# Substitutions in a nanobody designed against a DUF4258 protein

The target is a bacterial protein containing a DUF4258 domain.

Target sequence: MKVVYGAHALDTLAERAIERAWVERTLLSPESVEPDPIHPDRMRAFRALPERDGRVLRVVYVPIPGGARVVTMFLDRGRRRKA

Starting nanobody (VHH): QVQLVESGGGSVQAGGSLRLSCAASGNTLYNYVFGWFRQAPGKEREGVAALKGAINVTYYADSVKGRFTVSLDNAKNTVYLQMNSLKPEDTALYYCAARRPGDTVDVLNPSDYSYWGQGTQVTVSA

Structure prediction before any mutation:
């Protein structure tokens, strides 16, 4: 799988203490996916993180051949998957 | 829920090509993992190729790598299997299947798929 991170995405990983492994797991095995409502060429993938007490990671990405280009990511404050 | 209808099967000489289509109802291919499976007479159903609808990641059985290509077209709600360099051993009833994304070790395991098409026959003559 090919995952491309732009400079903003790399900065966001560091700022929010989000591991690349969590982003890549979310892209490979999302719990849900939807189009980005603002940018129609982008998608949102969602997956709860056991490492963060079940908080849901949102990954904003563009599909590319063989993978994804990551635009940004964050943990949803009010969204958590029940155990 | 997704309903799947296969088409594009037929008879071809060895070395030939066919493209199978899998029309999906329900309009959200990105929420599924799609698999192509096949079953020859007297054999168990086996995984051929798979594609994660959320991203452009594909998987192939070793027996078809380099000859078969799985793809999707979101505008047409259709998953394709391009089969090139066909061999008599490729003769089987081919199925399209779908599952929700999740943690799985083997995306080519038919037991993990919830939605199935009716099958389309592919016959390859020597």
């Amino acid at each position: 799988m090919k995952v491309v991170y732009g400079a903003h995405a790399l900065d966001t990983l560091a700022e929010r203490a989000i591991e690349r492994a969590w982003v890549e797991r979310t892209l490979l095995s999302p719990e849900s996916v939807e189009p980005d409502p603002i940018h129609p060429d982008r998608m949102r993938a969602f997956r709860a993180l056991p490492e963060r007490d079940g908080r849901v990671l949102r990954v904003v990405y563009v599909p590319i051949p063989g993978g994804a280009r990551v635009v940004t990511m964050f943990l949803d404050r009010g969204r958590r998957r029940k155990a | 829920q997704v309903q799947l209808v296969e088409s594009g099967g037929g008879s071809v000489q060895a070395g030939g090509s066919l493209r199978l289509s899998c029309a999906a109802s329900g309009n959200t291919l990105y929420n599924y993992v799609f698999g192509w499976f096949r079953q020859a007479p007297g054999k168990e159903r086996e995984g051929v190729a798979a594609l994660k609808g959320a991203i452009n990641v594909t998987y192939y059985a070793d027996s078809v790598k380099g000859r078969f290509t799985v793809s999707l077209d979101n505008a047409k709600n259709t998953v394709y299997l391009q089969m090139n360099s066909l061999k008599p051993e490729d003769t089987a009833l081919y199925y399209c299947a779908a599952r929700r994304p999740g943690d799985t070790v083997d995306v080519l395991n038919p037991s993990d798929y919830s939605y199935w098409g009716q099958g389309t026959q592919v016959t390859v003559s020597a």

The site spans a helix end and loop (target Leu27 to Pro30), strands carrying target Glu31 to Pro35, Met43, Arg47 and Tyr61, and a loop around target Gly66, with target Met1 nearby. All structures and outcomes here are computed predictions that no experiment has checked.

Numbering is sequential along each chain, not by an antibody scheme, and residues belong to the binder unless marked as the target's. Each variant is made from and compared with the parent sequence, the best design so far.

Variant 1. Asn31→Ile + Asp103→Glu alters two polar contacts: Asn31 in CDR1 hydrogen-bonds to the backbone of target Val33, and Asp103 in CDR3 forms a salt bridge with target Arg47. The variant scores below the parent sequence and cannot be placed reliably. Isoleucine's side chain cannot hydrogen-bond, and glutamate may hold its charge too far out.

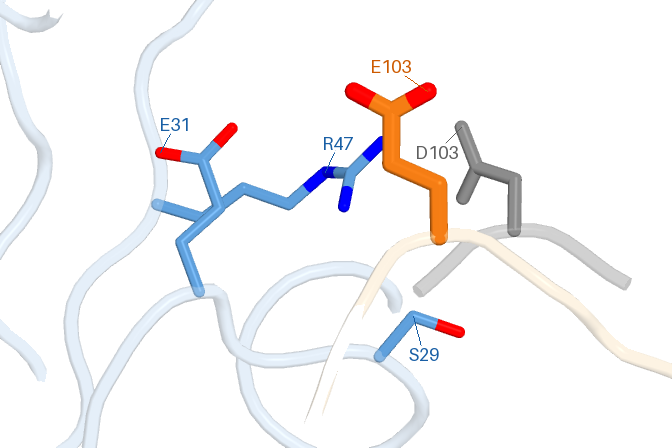
Asp103→Glu near target Ser29, Glu31 and Arg47, with the old side chain gray, the new one orange and target residues blue. Throughout, dashed lines are the polar contacts of just the one model drawn; the text counts only contacts that most of the models share.

Variant 2. In Lys52→Arg + Thr104→Ser, the CDR2 lysine rests against target Leu28 and hydrogen-bonds to its backbone, while Thr104 in CDR3 has no regular partner. The pair is predicted to improve binding greatly, and both substitutions are carried forward. Arg52 repeats lysine's contacts and Ser104 stays free, so the gain is not readily explained, though arginine's several donors may suit a backbone carbonyl.

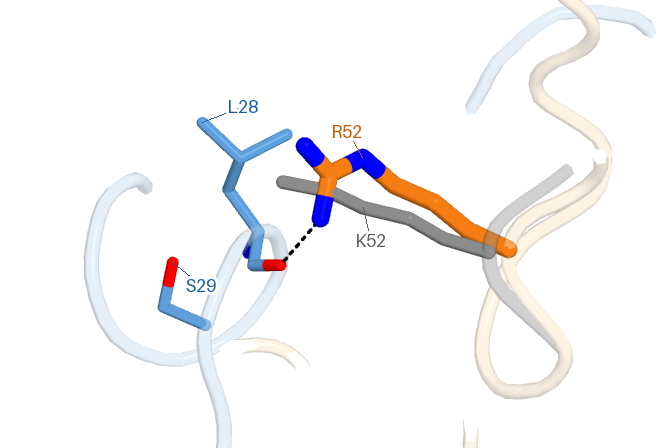
Lys52→Arg beside target Leu28 and Ser29.

Variant 3. Arg52→Tyr + Ala54→Val replaces that arginine and a CDR2 alanine that touches target Val33 and bonds through its backbone to target Tyr61. The model finds binding much less likely. No dependable pose emerges; branched valine may crowd a close backbone approach.

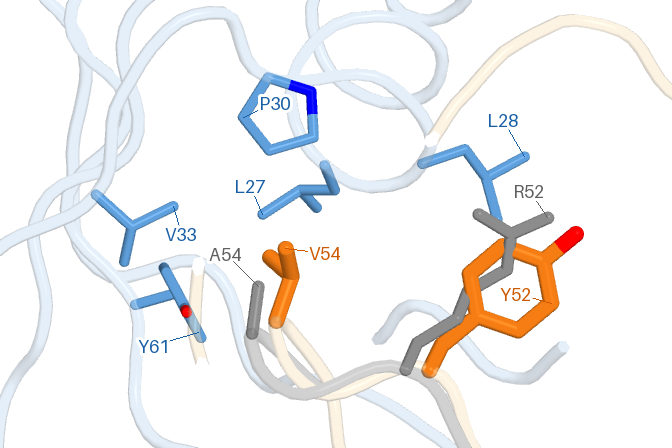
Arg52→Tyr + Ala54→Val with target Leu28, Val33 and Tyr61.

Variant 4. Asn31→Met + Val57→Leu changes the amide bonded to target Val33 and a CDR2 valine lying against target Met1. This is predicted to impair binding. Leu57 additionally reaches target Gly66, but Asn56 loses its backbone bond there, and Met31 only grazes target Val33. The added packing apparently cannot repay the lost hydrogen bonds.

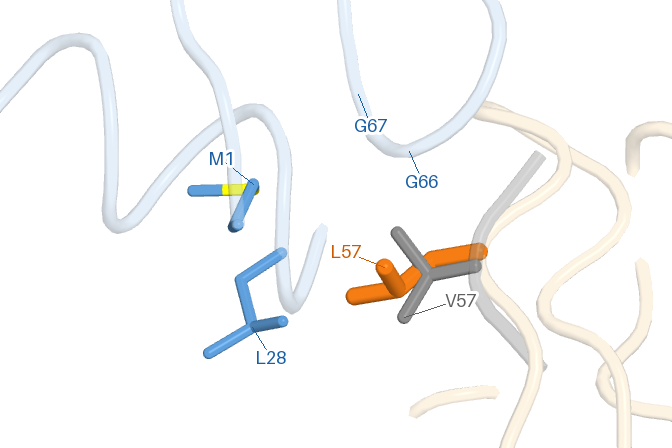
Val57→Leu near target Met1, Gly66 and Gly67.

Variant 5. Ala54→Lys + Gly102→Asp puts charges where alanine meets target Val33 and Tyr61 and where the CDR3 glycine's backbone bonds to target Ser29. It scores far below the parent sequence. Its placement is uncertain, perhaps because neither spot has room for a charged group and its surrounding water.

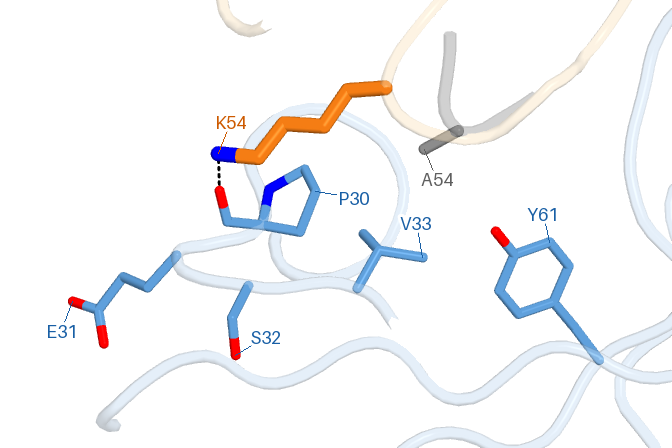
Ala54→Lys with target Pro30, Val33 and Tyr61.

Variant 6. Arg52→Trp + Pro101→Leu exchanges the partner of target Leu28 and a CDR3 proline set against target Ser29 and Pro30. The pair is predicted to be very damaging. Trp52 preserves arginine's contacts, but Leu101 retains only target Pro30, and Asn31 loses its hydrogen bond. The extra bulk may nudge neighboring loops out of register.

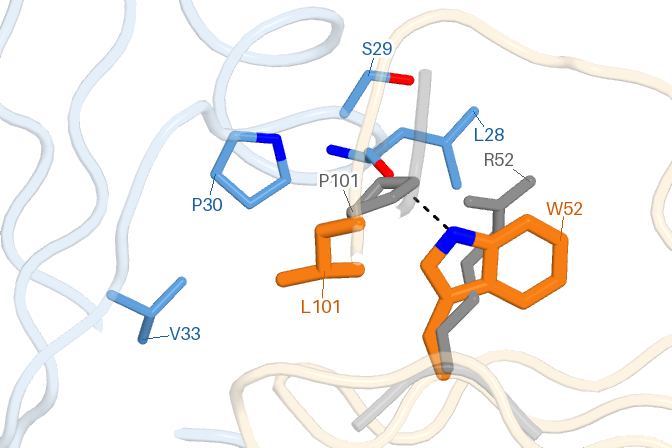
Arg52→Trp + Pro101→Leu around target Leu28, Ser29 and Pro30.

Variant 7. Asn31→Met + Asp103→Ile makes the polar partners of target Val33 and Arg47 hydrophobic. Predicted binding is sharply impaired. Both new side chains merely brush the target, and Asn56 loses its backbone bond, although Ile55 gains target Leu27. Removing both a hydrogen-bonding amide and a salt bridge is the likely cost.

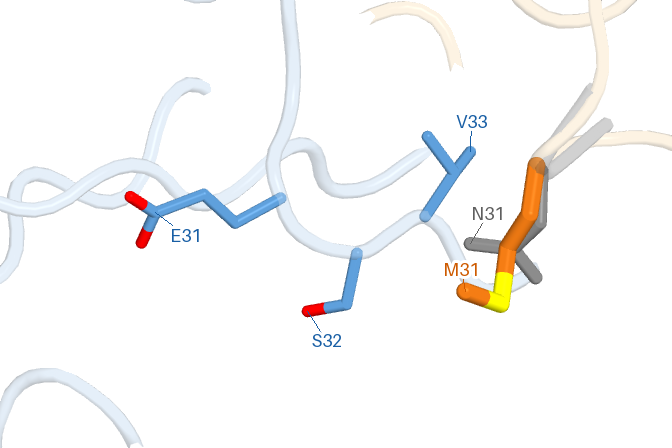
Asn31→Met beside target Glu31, Ser32 and Val33.

Variant 8. Tyr30→Arg + Ala54→Arg replaces a CDR1 ring lying across target Val33, Pro35 and Met43, along with the alanine by target Tyr61. By the model, this variant is far less likely to bind. No clear pose results, and these largely nonpolar surfaces probably offer little to long, charged side chains.

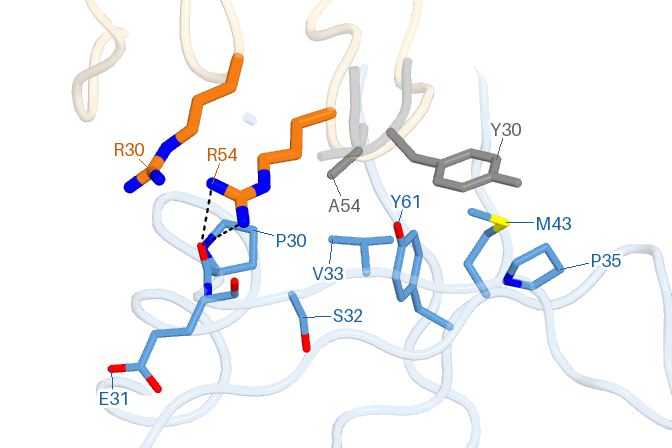
Tyr30→Arg + Ala54→Arg with target Val33, Pro35, Met43 and Tyr61.

Variant 9. Tyr30→Ser + Asn31→Tyr takes the ring off that same patch and puts one where asparagine bonds to target Val33. The result scores far below the parent sequence. Ser30 hardly reaches the patch, Tyr31 leans on target Glu31 and Ser32, and Ala54 and Asn56 lose contacts. A ring next door seems a poor replacement.

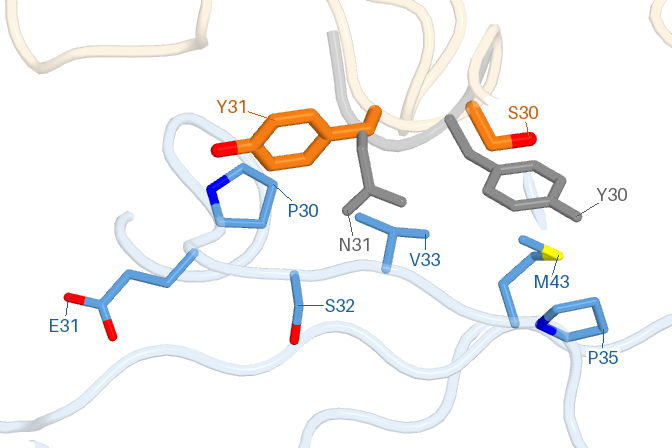
Tyr30→Ser + Asn31→Tyr near target Glu31, Ser32, Val33 and Met43.

Variant 10. Tyr30→Lys + Ile55→Ser changes the ring over target Pro35 and a CDR2 isoleucine nestled against target Met1 and Tyr61. The model predicts severe damage to binding. It cannot settle on an interface, plausibly because two hydrophobic anchors vanish together.

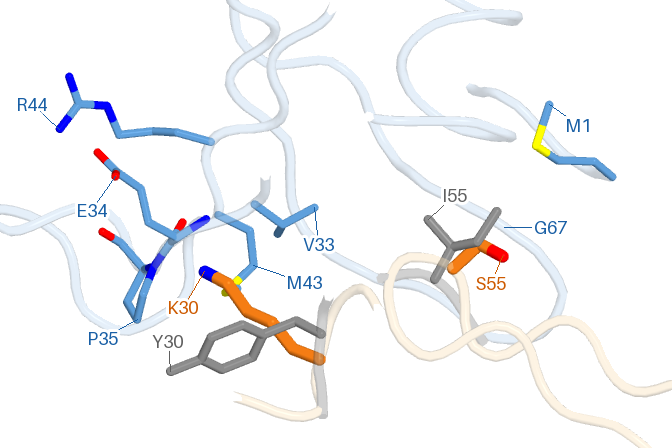
Tyr30→Lys + Ile55→Ser laid onto the parent's pose, with target Met1, Val33, Pro35 and Met43.

Variant 11. In Thr28→Ile + Pro101→Ser, the CDR1 threonine makes no lasting contact, while the proline touches target Ser29 and Pro30. Binding becomes much less likely in the model. Ile28 stays free and Ser101 keeps both neighbors, yet Asn56 loses its backbone bond. Local contacts explain little; proline's rigidity may matter.

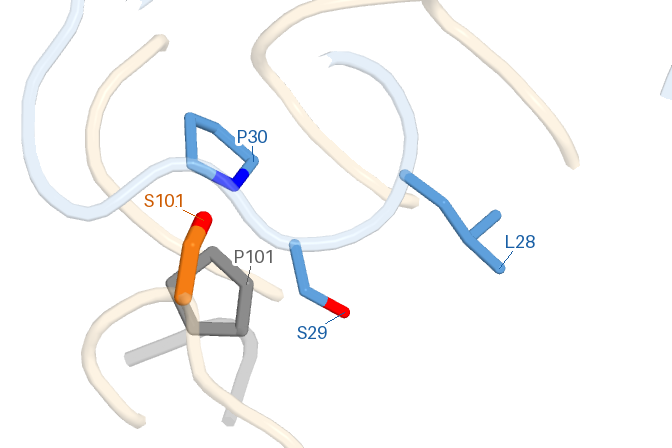
Pro101→Ser beside target Leu28, Ser29 and Pro30.

Variant 12. Asn56→Leu + Asp112→Ser alters a CDR2 residue bonded backbone to backbone with target Gly66 and a CDR3 residue lacking steady contact. The pair is predicted to be advantageous and joins the parent sequence. Leu56 only skims target Pro63 and Gly66, but Ile55 gains target Leu27 and a backbone bond with target Gly67, while Arg100 bonds to the backbone of target Glu31. The loops may seat better, through either substitution.

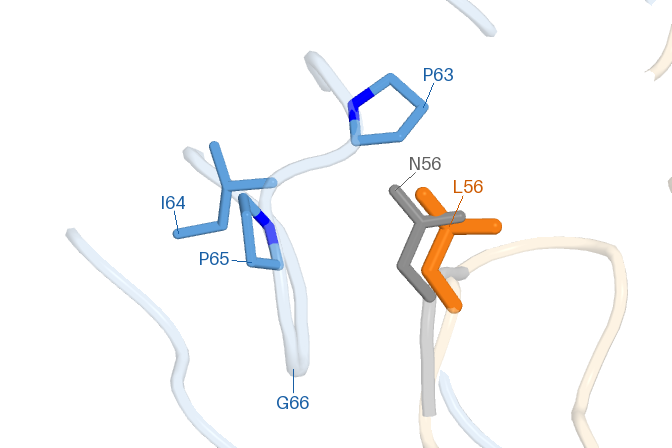
Asn56→Leu along target Pro63 to Gly66.

Variant 13. Val33→Ala + Ala54→Pro changes the binder's own Val33, a CDR1 residue with no consistent contact, and the alanine bonded to target Tyr61. This scores far below the new parent sequence, with no trustworthy pose. Proline lacks a backbone NH and restricts loop shape, either of which could disrupt that bond.

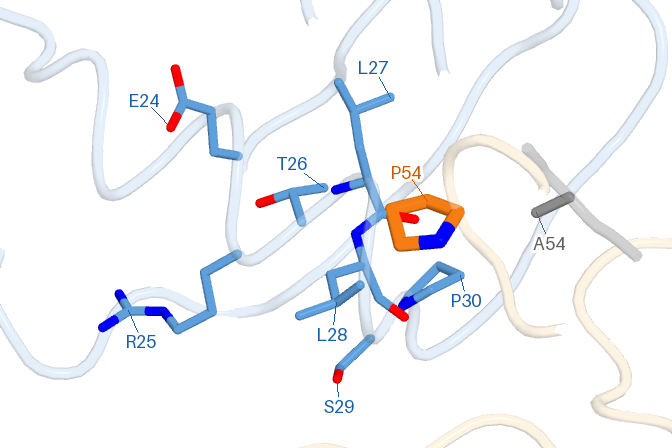
Ala54→Pro laid onto the parent's pose, with target Glu24 to Pro30.

Variant 14. Val57→Thr + Arg100→Pro affects packing against target Met1 and Gly66 and the CDR3 hydrogen bond to target Glu31. It is predicted to impair binding greatly. The complex is poorly defined; threonine adds polarity to a nonpolar contact, and proline removes arginine's donors and may bend CDR3.

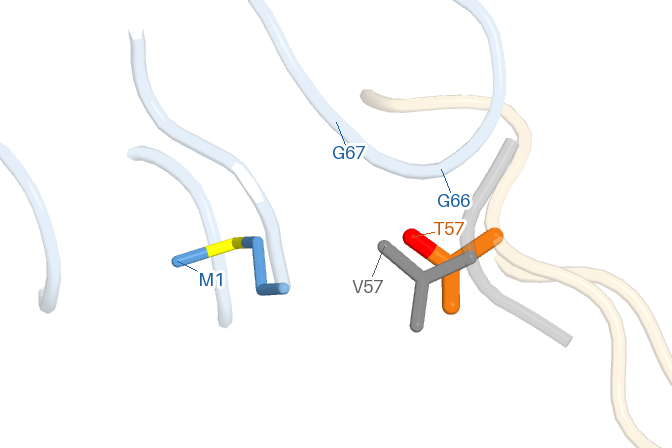
Val57→Thr near target Met1, Gly66 and Gly67.

Variant 15. Arg52→Phe + Leu56→Tyr puts rings at the bond to target Leu28 and the light contact with target Pro63 and Gly66. The variant scores below the parent sequence. Tyr56 lies on target Pro63 and regains the backbone bond with target Gly66, but Phe52 packs without hydrogen bonding. Asn31 also loses its bond and Ile55 some packing, and these losses probably outweigh the gains.

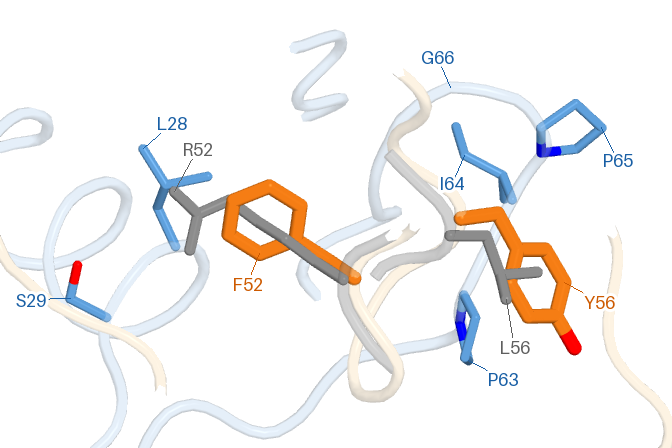
Arg52→Phe + Leu56→Tyr with target Leu28, Pro63 and Gly66.

Variant 16. Tyr30→Ser + Ala54→Leu shrinks one neighbor of target Val33 and enlarges another. The combination is predicted to be highly damaging. Leu54 meets target Pro30 and Val33 as the binder shifts, making new CDR2 contacts but disengaging Ser30 and Arg52 and breaking Asn31's bond. Leucine may act as a wedge just as the ring's grip is removed.

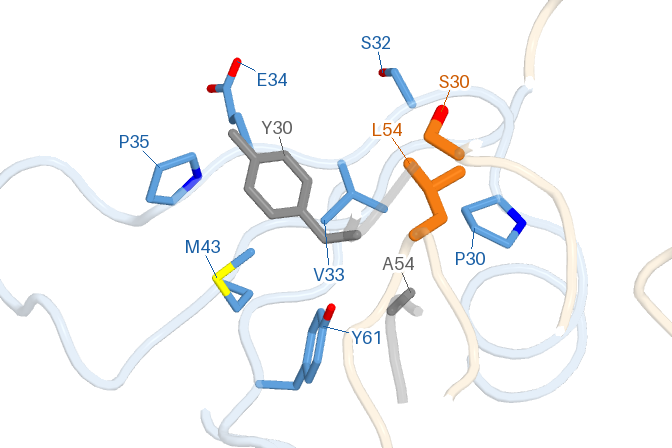
Tyr30→Ser + Ala54→Leu around target Pro30, Val33, Pro35 and Met43.

Variant 17. Leu56→Lys alone replaces the leucine skimming target Pro63 and Gly66. The model rates it far less likely to bind. Lys56 hardly meets target Pro63, and the binder moves, gaining contacts through Asn31, Ile55 and Val57 but pulling Tyr30 off its patch. Charge may be unwelcome here, and the lost aromatic packing is probably costly.

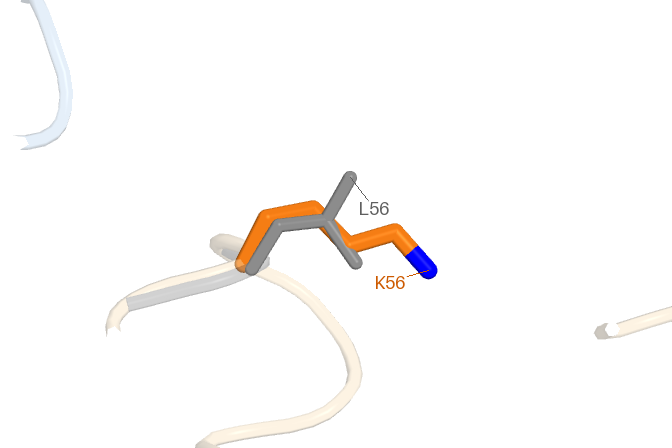
Leu56→Lys with the old binder laid onto the new pose, and no target residue near enough to draw.

Variant 18. Ala54→Pro + Pro101→Ser changes the alanine against target Val33 and Tyr61 and the proline against target Ser29 and Pro30. It scores far below the parent sequence. With no reliable structure, the cause is unclear, though CDR2 may be distorted and CDR3 loosened.

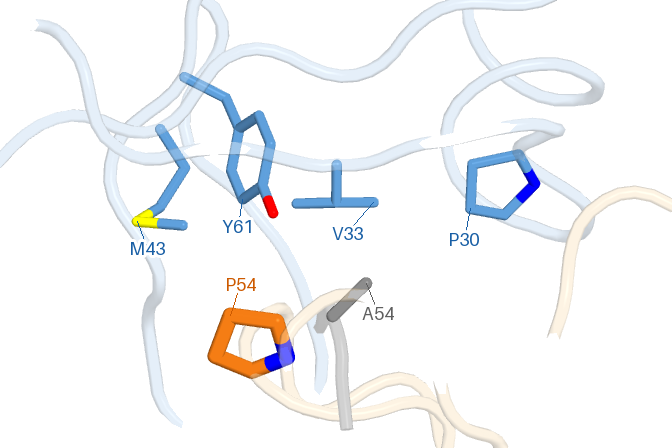
Ala54→Pro with target Pro30, Val33, Met43 and Tyr61.

Variant 19. Gly102→Pro replaces a glycine that now only brushes target Ser29 and Arg47. It is predicted to improve binding and is kept. Pro102 lightly touches target Leu28 and Ser29, while the backbone of Pro101 gains a hydrogen bond to target Ser29. Proline likely stiffens CDR3 in a useful shape.

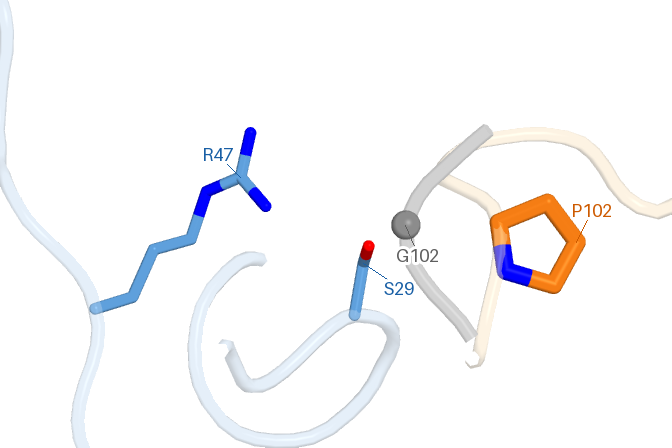
Gly102→Pro near target Ser29 and Arg47.

The best design is variant 19, which carries Lys52→Arg + Asn56→Leu + Gly102→Pro + Thr104→Ser + Asp112→Ser. It scores far above the start, and its interface is confidently predicted.

Final sequence: QVQLVESGGGSVQAGGSLRLSCAASGNTLYNYVFGWFRQAPGKEREGVAALRGAILVTYYADSVKGRFTVSLDNAKNTVYLQMNSLKPEDTALYYCAARRPPDSVDVLNPSSYSYWGQGTQVTVSA

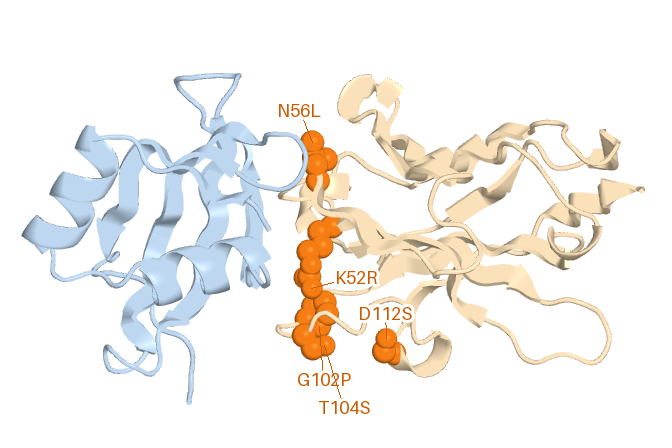
The final complex, with the target pale blue, the binder pale orange and side chains that differ from the start as orange spheres.

Against this target, the predictions favor hydrophobic packing framed by hydrogen bonds to exposed backbone. In CDR1, that means aromatic Tyr30 over target Val33, Pro35 and Met43, with Asn31's amide bonding alongside. In CDR2, they favor Arg52 as a donor to target Leu28, small Ala54 beside target Tyr61, and nonpolar Ile55, Leu56 and Val57 against target Met1, Leu27, Pro63 and the loop that follows. In CDR3, they favor Arg100 reaching target Glu31, rigid Pro101 and Pro102 beside target Ser29, and retaining Asp103, although its salt bridge is not evident in the final interface.

The predictions argue against bulk, charge or proline at position 54, small or charged residues at 30, rings at 52, lysine at 56, serine or leucine at 101, and losing the amide at 31. Only Leu56→Lys and Gly102→Pro are tested alone, so the other preferences are inferred from paired substitutions.